# Reshaping a nanobody against a biotin/lipoyl-containing protein

The target was a biotin/lipoyl-containing protein from Actinomycetes, possibly a single domain of it.

Target sequence: MEKHGTPSEFDASPTWRLVVAPFKGIVKQSAVRAGDTLAPGTEVAVVESHRDRQPVTVPHGGTVVEWLVEDGDPVAPGMPLLRIHPQGAV

Starting nanobody, numbered sequentially along the chain: QVQLVESGGGLVQAGGSLRLSCVVSGSIGRKYNVGWYRQAPGKQRELVAAILSSGKTFYVDSVKGRFTISKDNAKKTVYLQMNSLKPEDTADYFCNLIWKSDGINEVWGQGTQVTVSS

Modelled complex:
Amino acid sequence: MEKHGTPSEFDASPTWRLVVAPFKGIVKQSAVRAGDTLAPGTEVAVVESHRDRQPVTVPHGGTVVEWLVEDGDPVAPGMPLLRIHPQGAV
Amino acid sequence: QVQLVESGGGLVQAGGSLRLSCVVSGSIGRKYNVGWYRQAPGKQRELVAAILSSGKTFYVDSVKGRFTISKDNAKKTVYLQMNSLKPEDTADYFCNLIWKSDGINEVWGQGTQVTVSS
């Protein structure tokens, strides 16, 4: 009797991805929360500076792992905002 | 006025350690984040580590497990402990402070050079 293949952590290398601030500003979080599955292109935050607002999207989607900043936090370019797990084809 | 002064850079052999300091002078708001960035010759400046106002820390993969960012609020100082240094860690290291006070405010230090020799 064969068992179904169960991915082990060693054979499956989950890749965490970071959603980072594109430029300096104040982060405005969306309502996404840990455990939410996001479609590609979902807006997860807006970064606002003096005259600019830029949506921050997740181009490949994924499952939200955790917020790394709080709503209203100041952020600099490259600073992580949100950690996601790209759930792959599942 | 807010200013940052980095120190602690220098020449060190591969495998060695350095601790960088970033001293903040002046008053800052309550929501602020501090990042250490580095720039090697001919490269773009990149984030190395960050400590958020919440106390959460973050590291890029290339330094994870080797570098530790921390802060001492009484001394208004943010540290970057760099262990197991490699030649590829050679760069100018810059402290960045970004905070909210009547809008967004950002300041950079002037940098401190780290040179790791084999």
């Amino acid at each position: 009797m064969e068992k179904h293949g169960t991915p082990s952590e060693f054979d499956a290398s989950p890749t965490w991805r970071l959603v980072v601030a594109p430029f300096k500003g104040i982060v405005k979080q969306s309502a996404v929360r840990a455990g939410d599955t996001l479609a590609p292109g979902t807006e997860v935050a807006v970064v606002e500076s003096h005259r600019d607002r830029q949506p921050v999207t997740v181009p490949h989607g994924g499952t939200v792992v955790e917020w790394l900043v709080e709503d209203g936090d100041p952020v600099a370019p490259g600073m992580p905002l949100l950690r996601i797990h790209p759930q792959g084809a599942v | 006025q807010v200013q940052l002064v980095e120190s602690g850079g220098g020449l060190v052999q591969a495998g060695g350690s350095l601790r960088l300091s970033c001293v903040v002078s002046g008053s800052i708001g309550r929501k602020y984040n501090v990042g250490w960035y580095r720039q090697a010759p001919g490269k773009q400046r990149e984030l190395v580590a960050a400590i958020l106002s919440s106390g959460k820390t973050f590291y890029v993969d290339s330094v994870k497990g080797r570098f530790t960012i921390s802060k001492d609020n009484a001394k208004k100082t943010v540290y970057l402990q760099m262990n197991s240094l490699k030649p590829e860690d050679t760069a100018d290291y810059f402290c960045n402070l970004i905070w909210k006070s009547d809008g967004i405010n950002e300041v950079w230090g002037q940098g401190t050079q780290v040179t790791v020799s084999s």

Every structure and binding outcome here came from computation, and none was measured.

## CDR2 and neighboring CDR1

The first design made the replacement p.Leu52Ser in the binder's CDR2, where leucine only grazed the target's Leu68, Val69 and Met79. For this variant, the predicted affinity declined. No reliable binding pose emerged. A small polar serine probably left those nonpolar side chains uncovered.

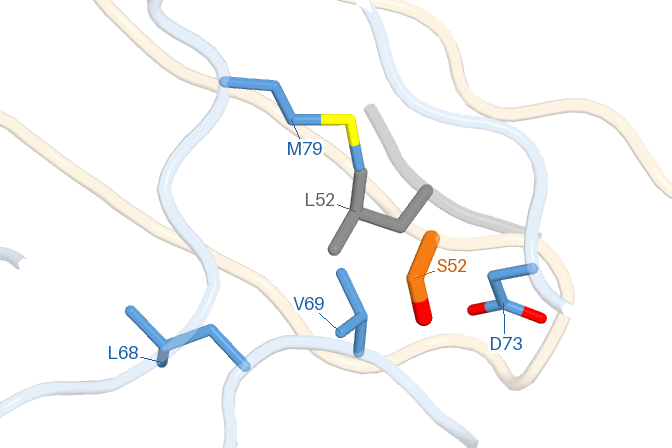
Binder p.Leu52Ser near target Leu68, Val69, Asp73 and Met79, with the old side chain gray, the new one orange and target residues blue. Dashes in these pictures mark polar contacts in a single prediction; the text counts only contacts that most of the models share.

Next, p.Lys31Asn in CDR1 was paired with p.Lys56Met in CDR2. Lys31 formed salt bridges with the target's Glu70 and Asp73, and Lys56 hydrogen-bonded to the target's Trp67 backbone. For the binder carrying both, predicted association was on par with the running best, still the starting nanobody. Asn31 made no lasting contact, while Met56 rested against target Leu68. Either the lysines contributed little, or new packing offset their loss.

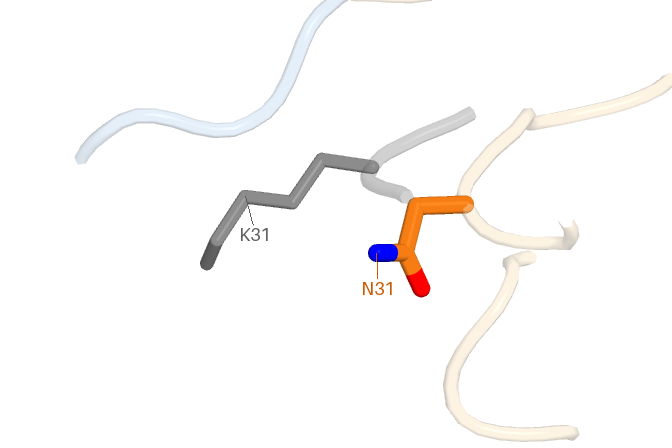
Binder p.Lys31Asn, with the old binder laid onto the new pose and no target residue close enough to draw.

Another design combined p.Leu52Ser with p.Lys56His, replacing the leucine beside the target's nonpolar patch and the lysine that reached the target's Trp67 backbone. According to the prediction, it bound worse than the running best. Its placement was uncertain. Serine alone had done the same, so the histidine's effect remained unknown.

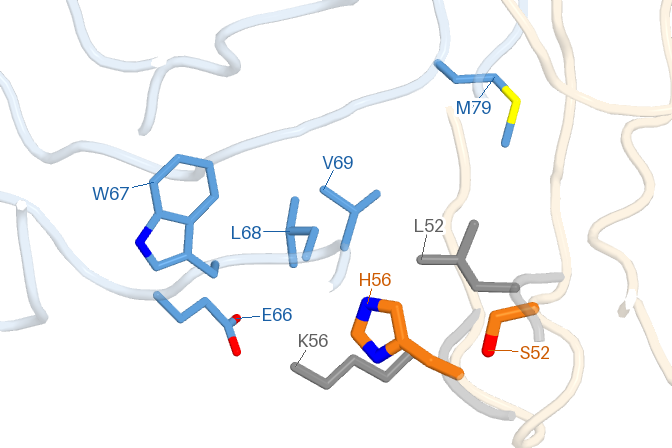
Binder p.Lys56His and p.Leu52Ser, laid onto the earlier pose, near target Glu66, Trp67, Leu68, Val69 and Met79.

The replacement p.Phe58Tyr added a hydroxyl to a CDR2 ring that lay against the target's Pro80. The computed affinity held steady, and the running best was unchanged. Tyrosine kept that contact and also reached target Leu18, but its hydroxyl apparently offered little.

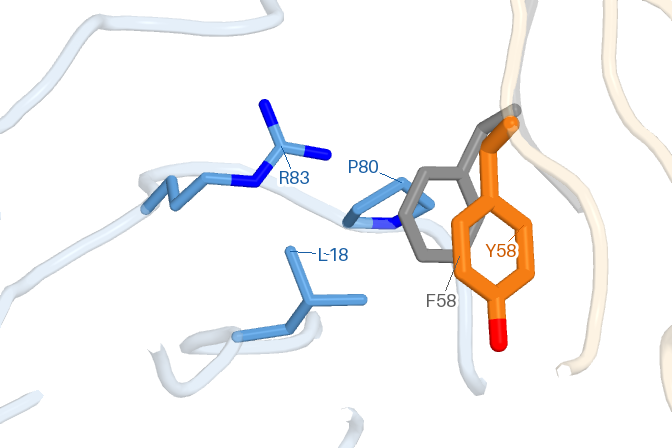
Binder p.Phe58Tyr with target Leu18, Pro80 and Arg83.

With p.Ser54Asp, a negative charge entered CDR2 at a position that had no consistent target contact. For this binder, modelled association was disfavored relative to the running best. No dependable pose was found. Repulsion from the target's nearby Glu70 was a plausible cause, since charges can act without touching.

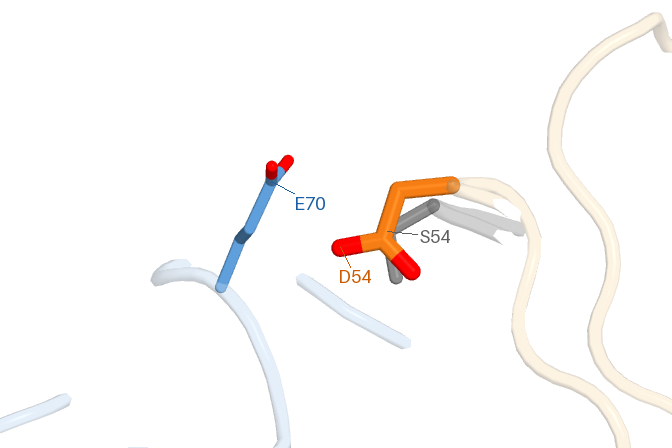
Binder p.Ser54Asp, laid onto the earlier pose, near target Glu70.

The replacement p.Leu52Tyr put an aromatic ring where leucine skimmed the target's Leu68, Val69 and Met79. According to the prediction, this variant bound far better, and it became the running best. Tyr52 settled against those residues and hydrogen-bonded to the target's Pro80 backbone. Its ring probably filled space that leucine and serine left open, with the hydroxyl serving as an anchor.

Elsewhere, binder Leu47 met target Pro80, binder Ser53 hydrogen-bonded to target Asp73, and binder Ser54 touched target Glu70. The binder's framework Tyr37 lost its hydrogen bond to the target's Pro77 backbone.

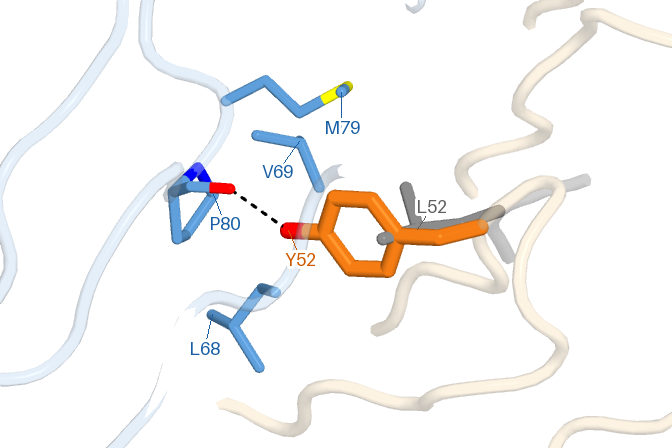
Binder p.Leu52Tyr with target Leu68, Val69, Met79 and Pro80.

## CDR3 and the far end of CDR2

On the Tyr52 background, p.Ile98Leu altered a CDR3 residue nestled against the target's Lys24, Pro74, Val75 and Ala76. For this variant, the predicted affinity fell sharply. The model could not place the binder with confidence. Leucine matches isoleucine in size but branches one carbon farther from the backbone, so this site seemed to depend on shape as well as hydrophobicity.

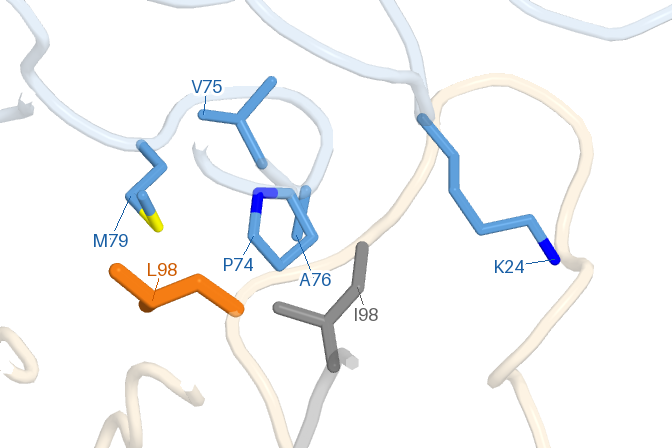
Binder p.Ile98Leu, laid onto the earlier pose, near target Lys24, Pro74, Val75, Ala76 and Met79.

Farther along CDR3, p.Glu106Tyr replaced a glutamate that only brushed the target's Lys24 and Ala76. For this binder, computed association was strongly disfavored relative to the running best. No convincing pose resulted. Glu106 had formed a salt bridge with target Lys24 in the starting complex, so losing its charge may have mattered, as may the ring's bulk.

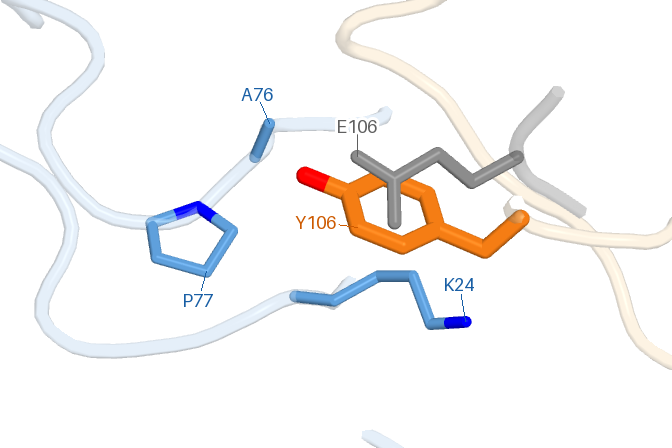
Binder p.Glu106Tyr, laid onto the earlier pose, near target Lys24, Ala76 and Pro77.

One design joined p.Phe58Pro in CDR2 to p.Ile104Phe in CDR3. In the running best, Phe58 touched the target's Leu18 and Pro80, and Ile104 covered the target's Lys24, Gly25 and Ile26. According to the prediction, the variant bound better, so both replacements were carried forward. Pro58 retained only target Pro80, while Phe104 extended its coverage to target Pro74.

Binder Tyr37 regained its bond to the target's Pro77 backbone, and binder Leu47 reached target Gly78 and Met79. Meanwhile, binder Lys31 lost a hydrogen bond to the target's Asp71 backbone, and binder Ser53 and Ser54 lost their recent contacts. The framework may have seated more closely, but neither replacement could be credited alone.

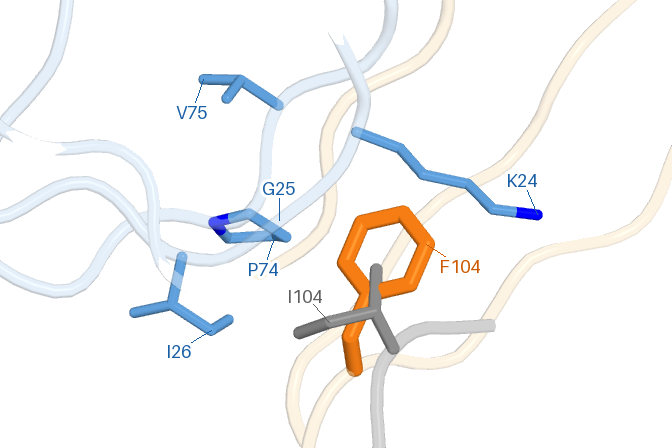
Binder p.Ile104Phe with target Lys24, Gly25, Ile26, Pro74 and Val75.

Then p.Phe104Leu exchanged the ring spanning the target's Lys24, Gly25, Ile26 and Pro74 for a smaller aliphatic group. The predicted affinity improved, making this the running best. Leu104 gave up target Ile26 but kept the rest. Binder Lys100 gained a hydrogen bond to the target's Gly72 backbone, and binder Glu106 leaned against target Lys24. Leucine perhaps let its CDR3 neighbors settle more snugly than phenylalanine had.

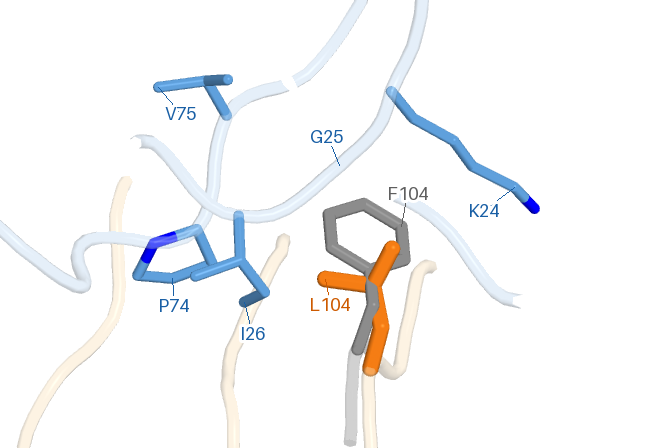
Binder p.Phe104Leu with target Lys24, Gly25, Ile26, Pro74 and Val75.

The following design coupled p.Ile98Leu with p.Gly103Glu, both in CDR3. Ile98 now lay against the target's Pro74, Val75, Ala76 and Met79, while Gly103 had no regular partner. For this binder, predicted association was heavily disfavored relative to the running best. The pose shifted, Leu98 kept only target Pro74 and Met79, and Glu103 found no stable contact. Poor leucine fit was a likely contributor, though the glutamate's share could not be separated.

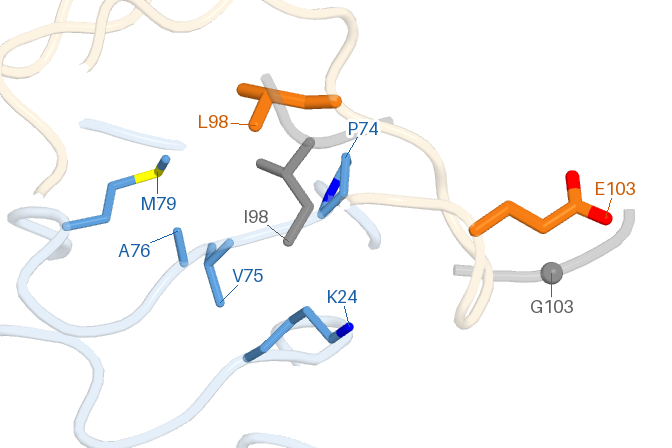
Binder p.Ile98Leu and p.Gly103Glu with target Lys24, Pro74, Val75, Ala76 and Met79.

On the same background, p.Ile98Leu was tried alone, again changing the side chain against the target's Pro74, Val75, Ala76 and Met79. According to the prediction, it bound much worse than the running best. The pose was unreliable. Leucine thus sufficed for a large predicted loss without Glu103, supporting a need for isoleucine's shape.

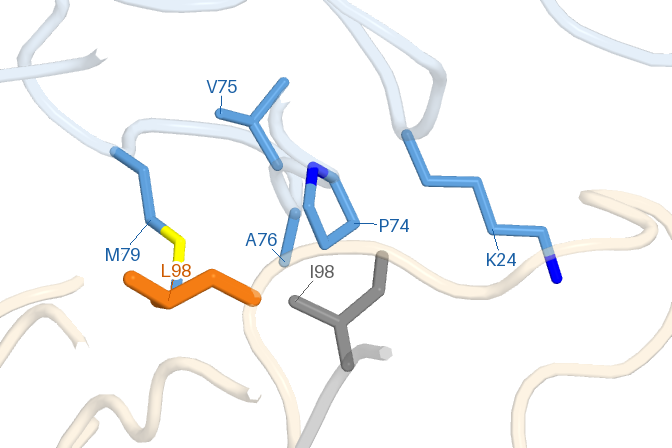
Binder p.Ile98Leu alone, laid onto the earlier pose, near target Lys24, Pro74, Val75, Ala76 and Met79.

## The Pro80 and Ile26 sides of the target

The replacement p.Tyr52Arg removed the CDR2 ring that covered the target's Leu68, Val69, Met79 and Pro80 and bonded to the Pro80 backbone. For this variant, the computed affinity dropped steeply. In a different pose, Arg52 formed a salt bridge with target Glu66, hydrogen-bonded to the target's Trp67 backbone and touched target Leu68. These polar contacts apparently could not compensate for leaving most of the nonpolar patch.

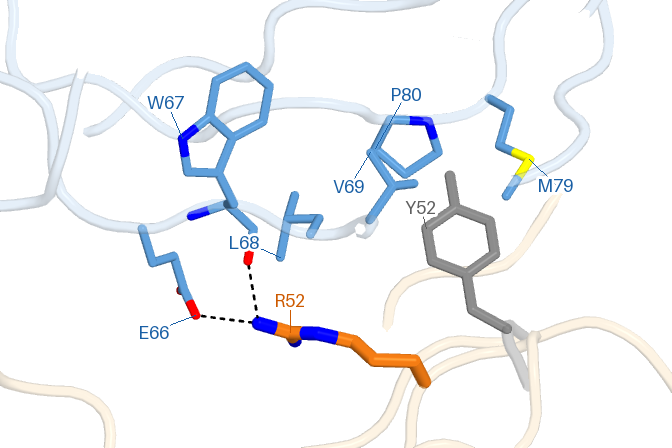
Binder p.Tyr52Arg with target Glu66, Trp67, Leu68, Val69, Met79 and Pro80.

In CDR2, p.Pro58Ala trimmed a residue resting on the target's Pro80. For this binder, modelled association matched the running best, which retained proline. Alanine kept the contact, and the binder's Thr57 backbone gained a hydrogen bond to target Arg83. Binder Leu47, Ile98 and Lys100 lost their contacts with target Gly78, Met79 and Gly72, respectively. The gain and losses may have balanced.

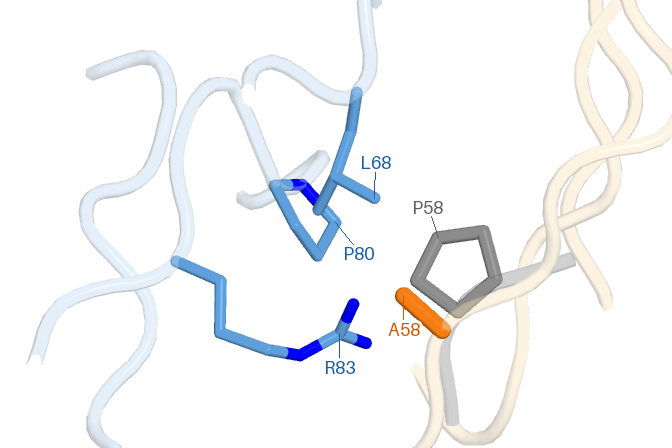
Binder p.Pro58Ala with target Leu68, Pro80 and Arg83.

In CDR3, p.Lys100Gly removed a side chain that lay along the target's Ile26, at a residue that also hydrogen-bonded to the target's Gly72 backbone. According to the prediction, this variant bound about as well as the running best, and it was not adopted. Glycine merely grazed target Pro74, suggesting that the lysine's contacts were dispensable while the rest held.

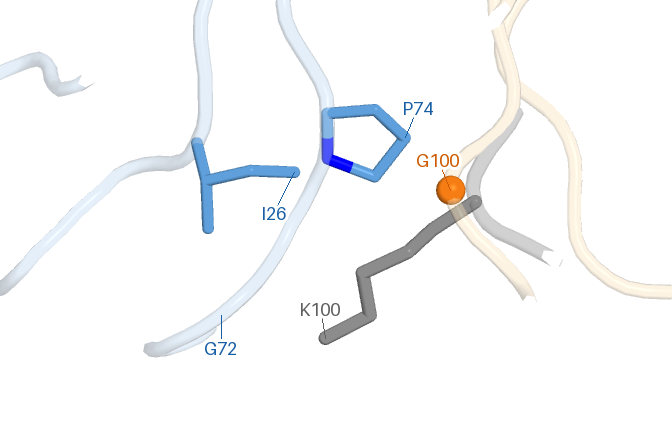
Binder p.Lys100Gly with target Ile26, Gly72 and Pro74.

Combining p.Pro58Ala and p.Lys100Gly altered both the contact with target Pro80 and those with target Ile26 and Gly72. The predicted affinity declined greatly. Ala58 still met target Pro80, Gly100 only skimmed target Ile26 and Pro74, and the bond from binder Thr57 to target Arg83 reappeared. Binder Leu47 lost target Gly78 and Met79, and binder Ile98 also lost target Met79. These contacts did not fully explain so large a drop, although both replacements could add flexibility, perhaps tolerable in only one place at a time.

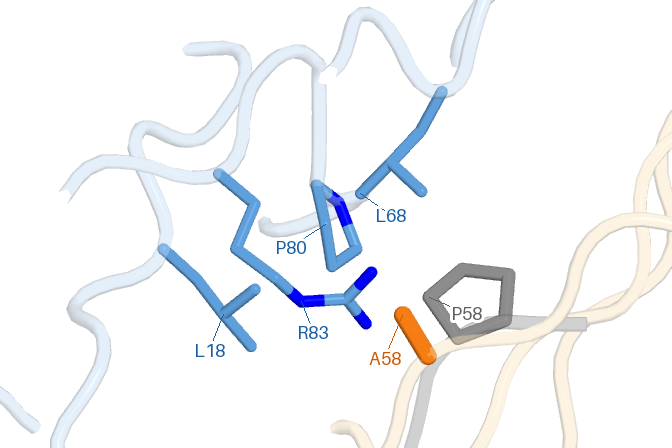
Binder p.Pro58Ala, in the design also carrying p.Lys100Gly, with target Leu18, Leu68, Pro80 and Arg83.

## Around the target's Pro74 and Met79

A further design paired p.Asn33Leu in CDR1 with p.Leu104Ile in CDR3. Asn33 hydrogen-bonded to the target's Pro74 backbone and touched target Met79, while Leu104 covered target Lys24, Gly25 and Pro74. For this binder, predicted association was strongly disfavored relative to the running best. Leu33 met target Val75 and Met79 without the hydrogen bond, and Ile104 traded target Pro74 for Ile26.

Binder Tyr37 lost its bond to target Pro77, binder Leu47 left target Gly78, and binder Tyr52 stopped packing against target Pro80. Because earlier designs had accommodated Ile104, losing asparagine's polar anchor was a plausible cause, but it was never isolated.

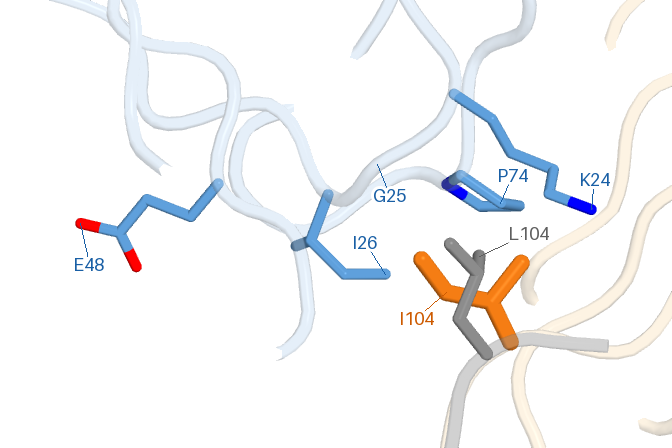
Binder p.Leu104Ile, in the design also carrying p.Asn33Leu, with target Lys24, Gly25, Ile26, Glu48 and Pro74.

Another design combined p.Lys56Asp in CDR2 with p.Ile98Leu in CDR3. Lys56 formed a salt bridge with target Glu66, bonded to the target's Trp67 backbone and touched target Leu68, while Ile98 met target Pro74, Val75, Ala76 and Met79. According to the prediction, the variant bound far worse than the running best. No trustworthy pose emerged. Aspartate might have repelled target Glu66, but Leu98 alone had already produced a similar result.

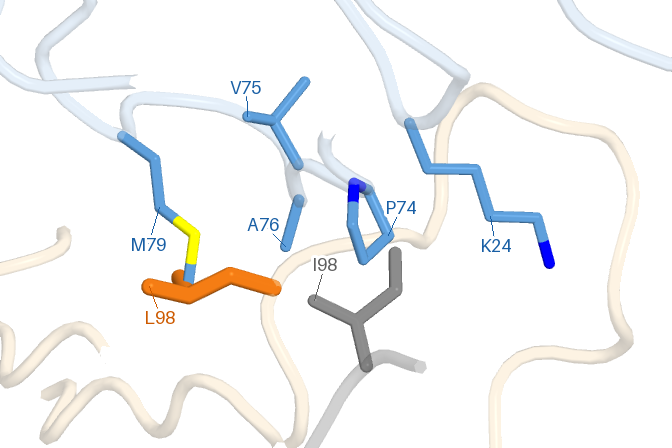
Binder p.Ile98Leu, in the design also carrying p.Lys56Asp, laid onto the earlier pose near target Lys24, Pro74, Val75, Ala76 and Met79.

## The interface as a whole

The best design overall differed from the start by p.Leu52Tyr, p.Phe58Pro and p.Ile104Leu. Its interface was confidently modelled, and it was predicted to bind far better than the starting nanobody.

Final sequence: QVQLVESGGGLVQAGGSLRLSCVVSGSIGRKYNVGWYRQAPGKQRELVAAIYSSGKTPYVDSVKGRFTISKDNAKKTVYLQMNSLKPEDTADYFCNLIWKSDGLNEVWGQGTQVTVSS

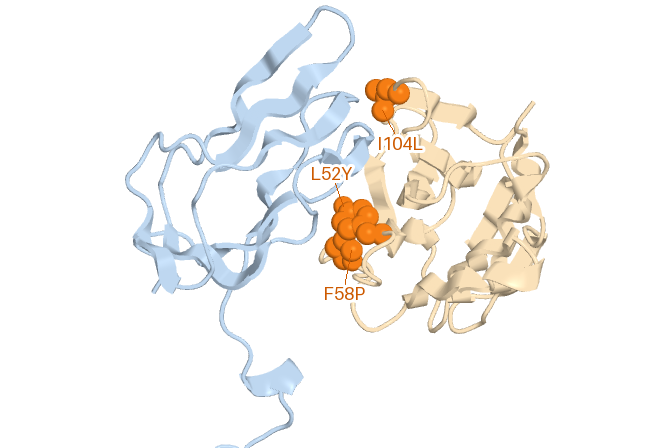
The final complex, with the target pale blue, the binder pale orange and side chains that differ from the start as orange spheres.

The predictions favored close nonpolar packing, held in place by hydrogen bonds to the target's backbone. Binder position 52 did best with tyrosine, covering target Leu68, Val69 and Met79 and bonding to Pro80. Binder position 98 favored beta-branched isoleucine against target Pro74, Val75 and Ala76, and position 104 preferred leucine to phenylalanine beside target Lys24 and Gly25. Binder position 58 accepted proline or alanine against target Pro80, next to the framework contacts made by Leu47.

Among polar residues, the best design kept binder Asn33 and Tyr37 bonded to the target's backbone and binder Glu106 paired with target Lys24. Binder Lys31 and Lys56 complemented the target's acidic residues, though they could be replaced together at little predicted cost.

The predictions argued against serine or arginine at binder position 52, leucine at 98, aspartate at 54 and tyrosine at 106. They also disfavored Leu33 together with Ile104, and Ala58 together with Gly100, even though each of the latter pair was tolerated alone.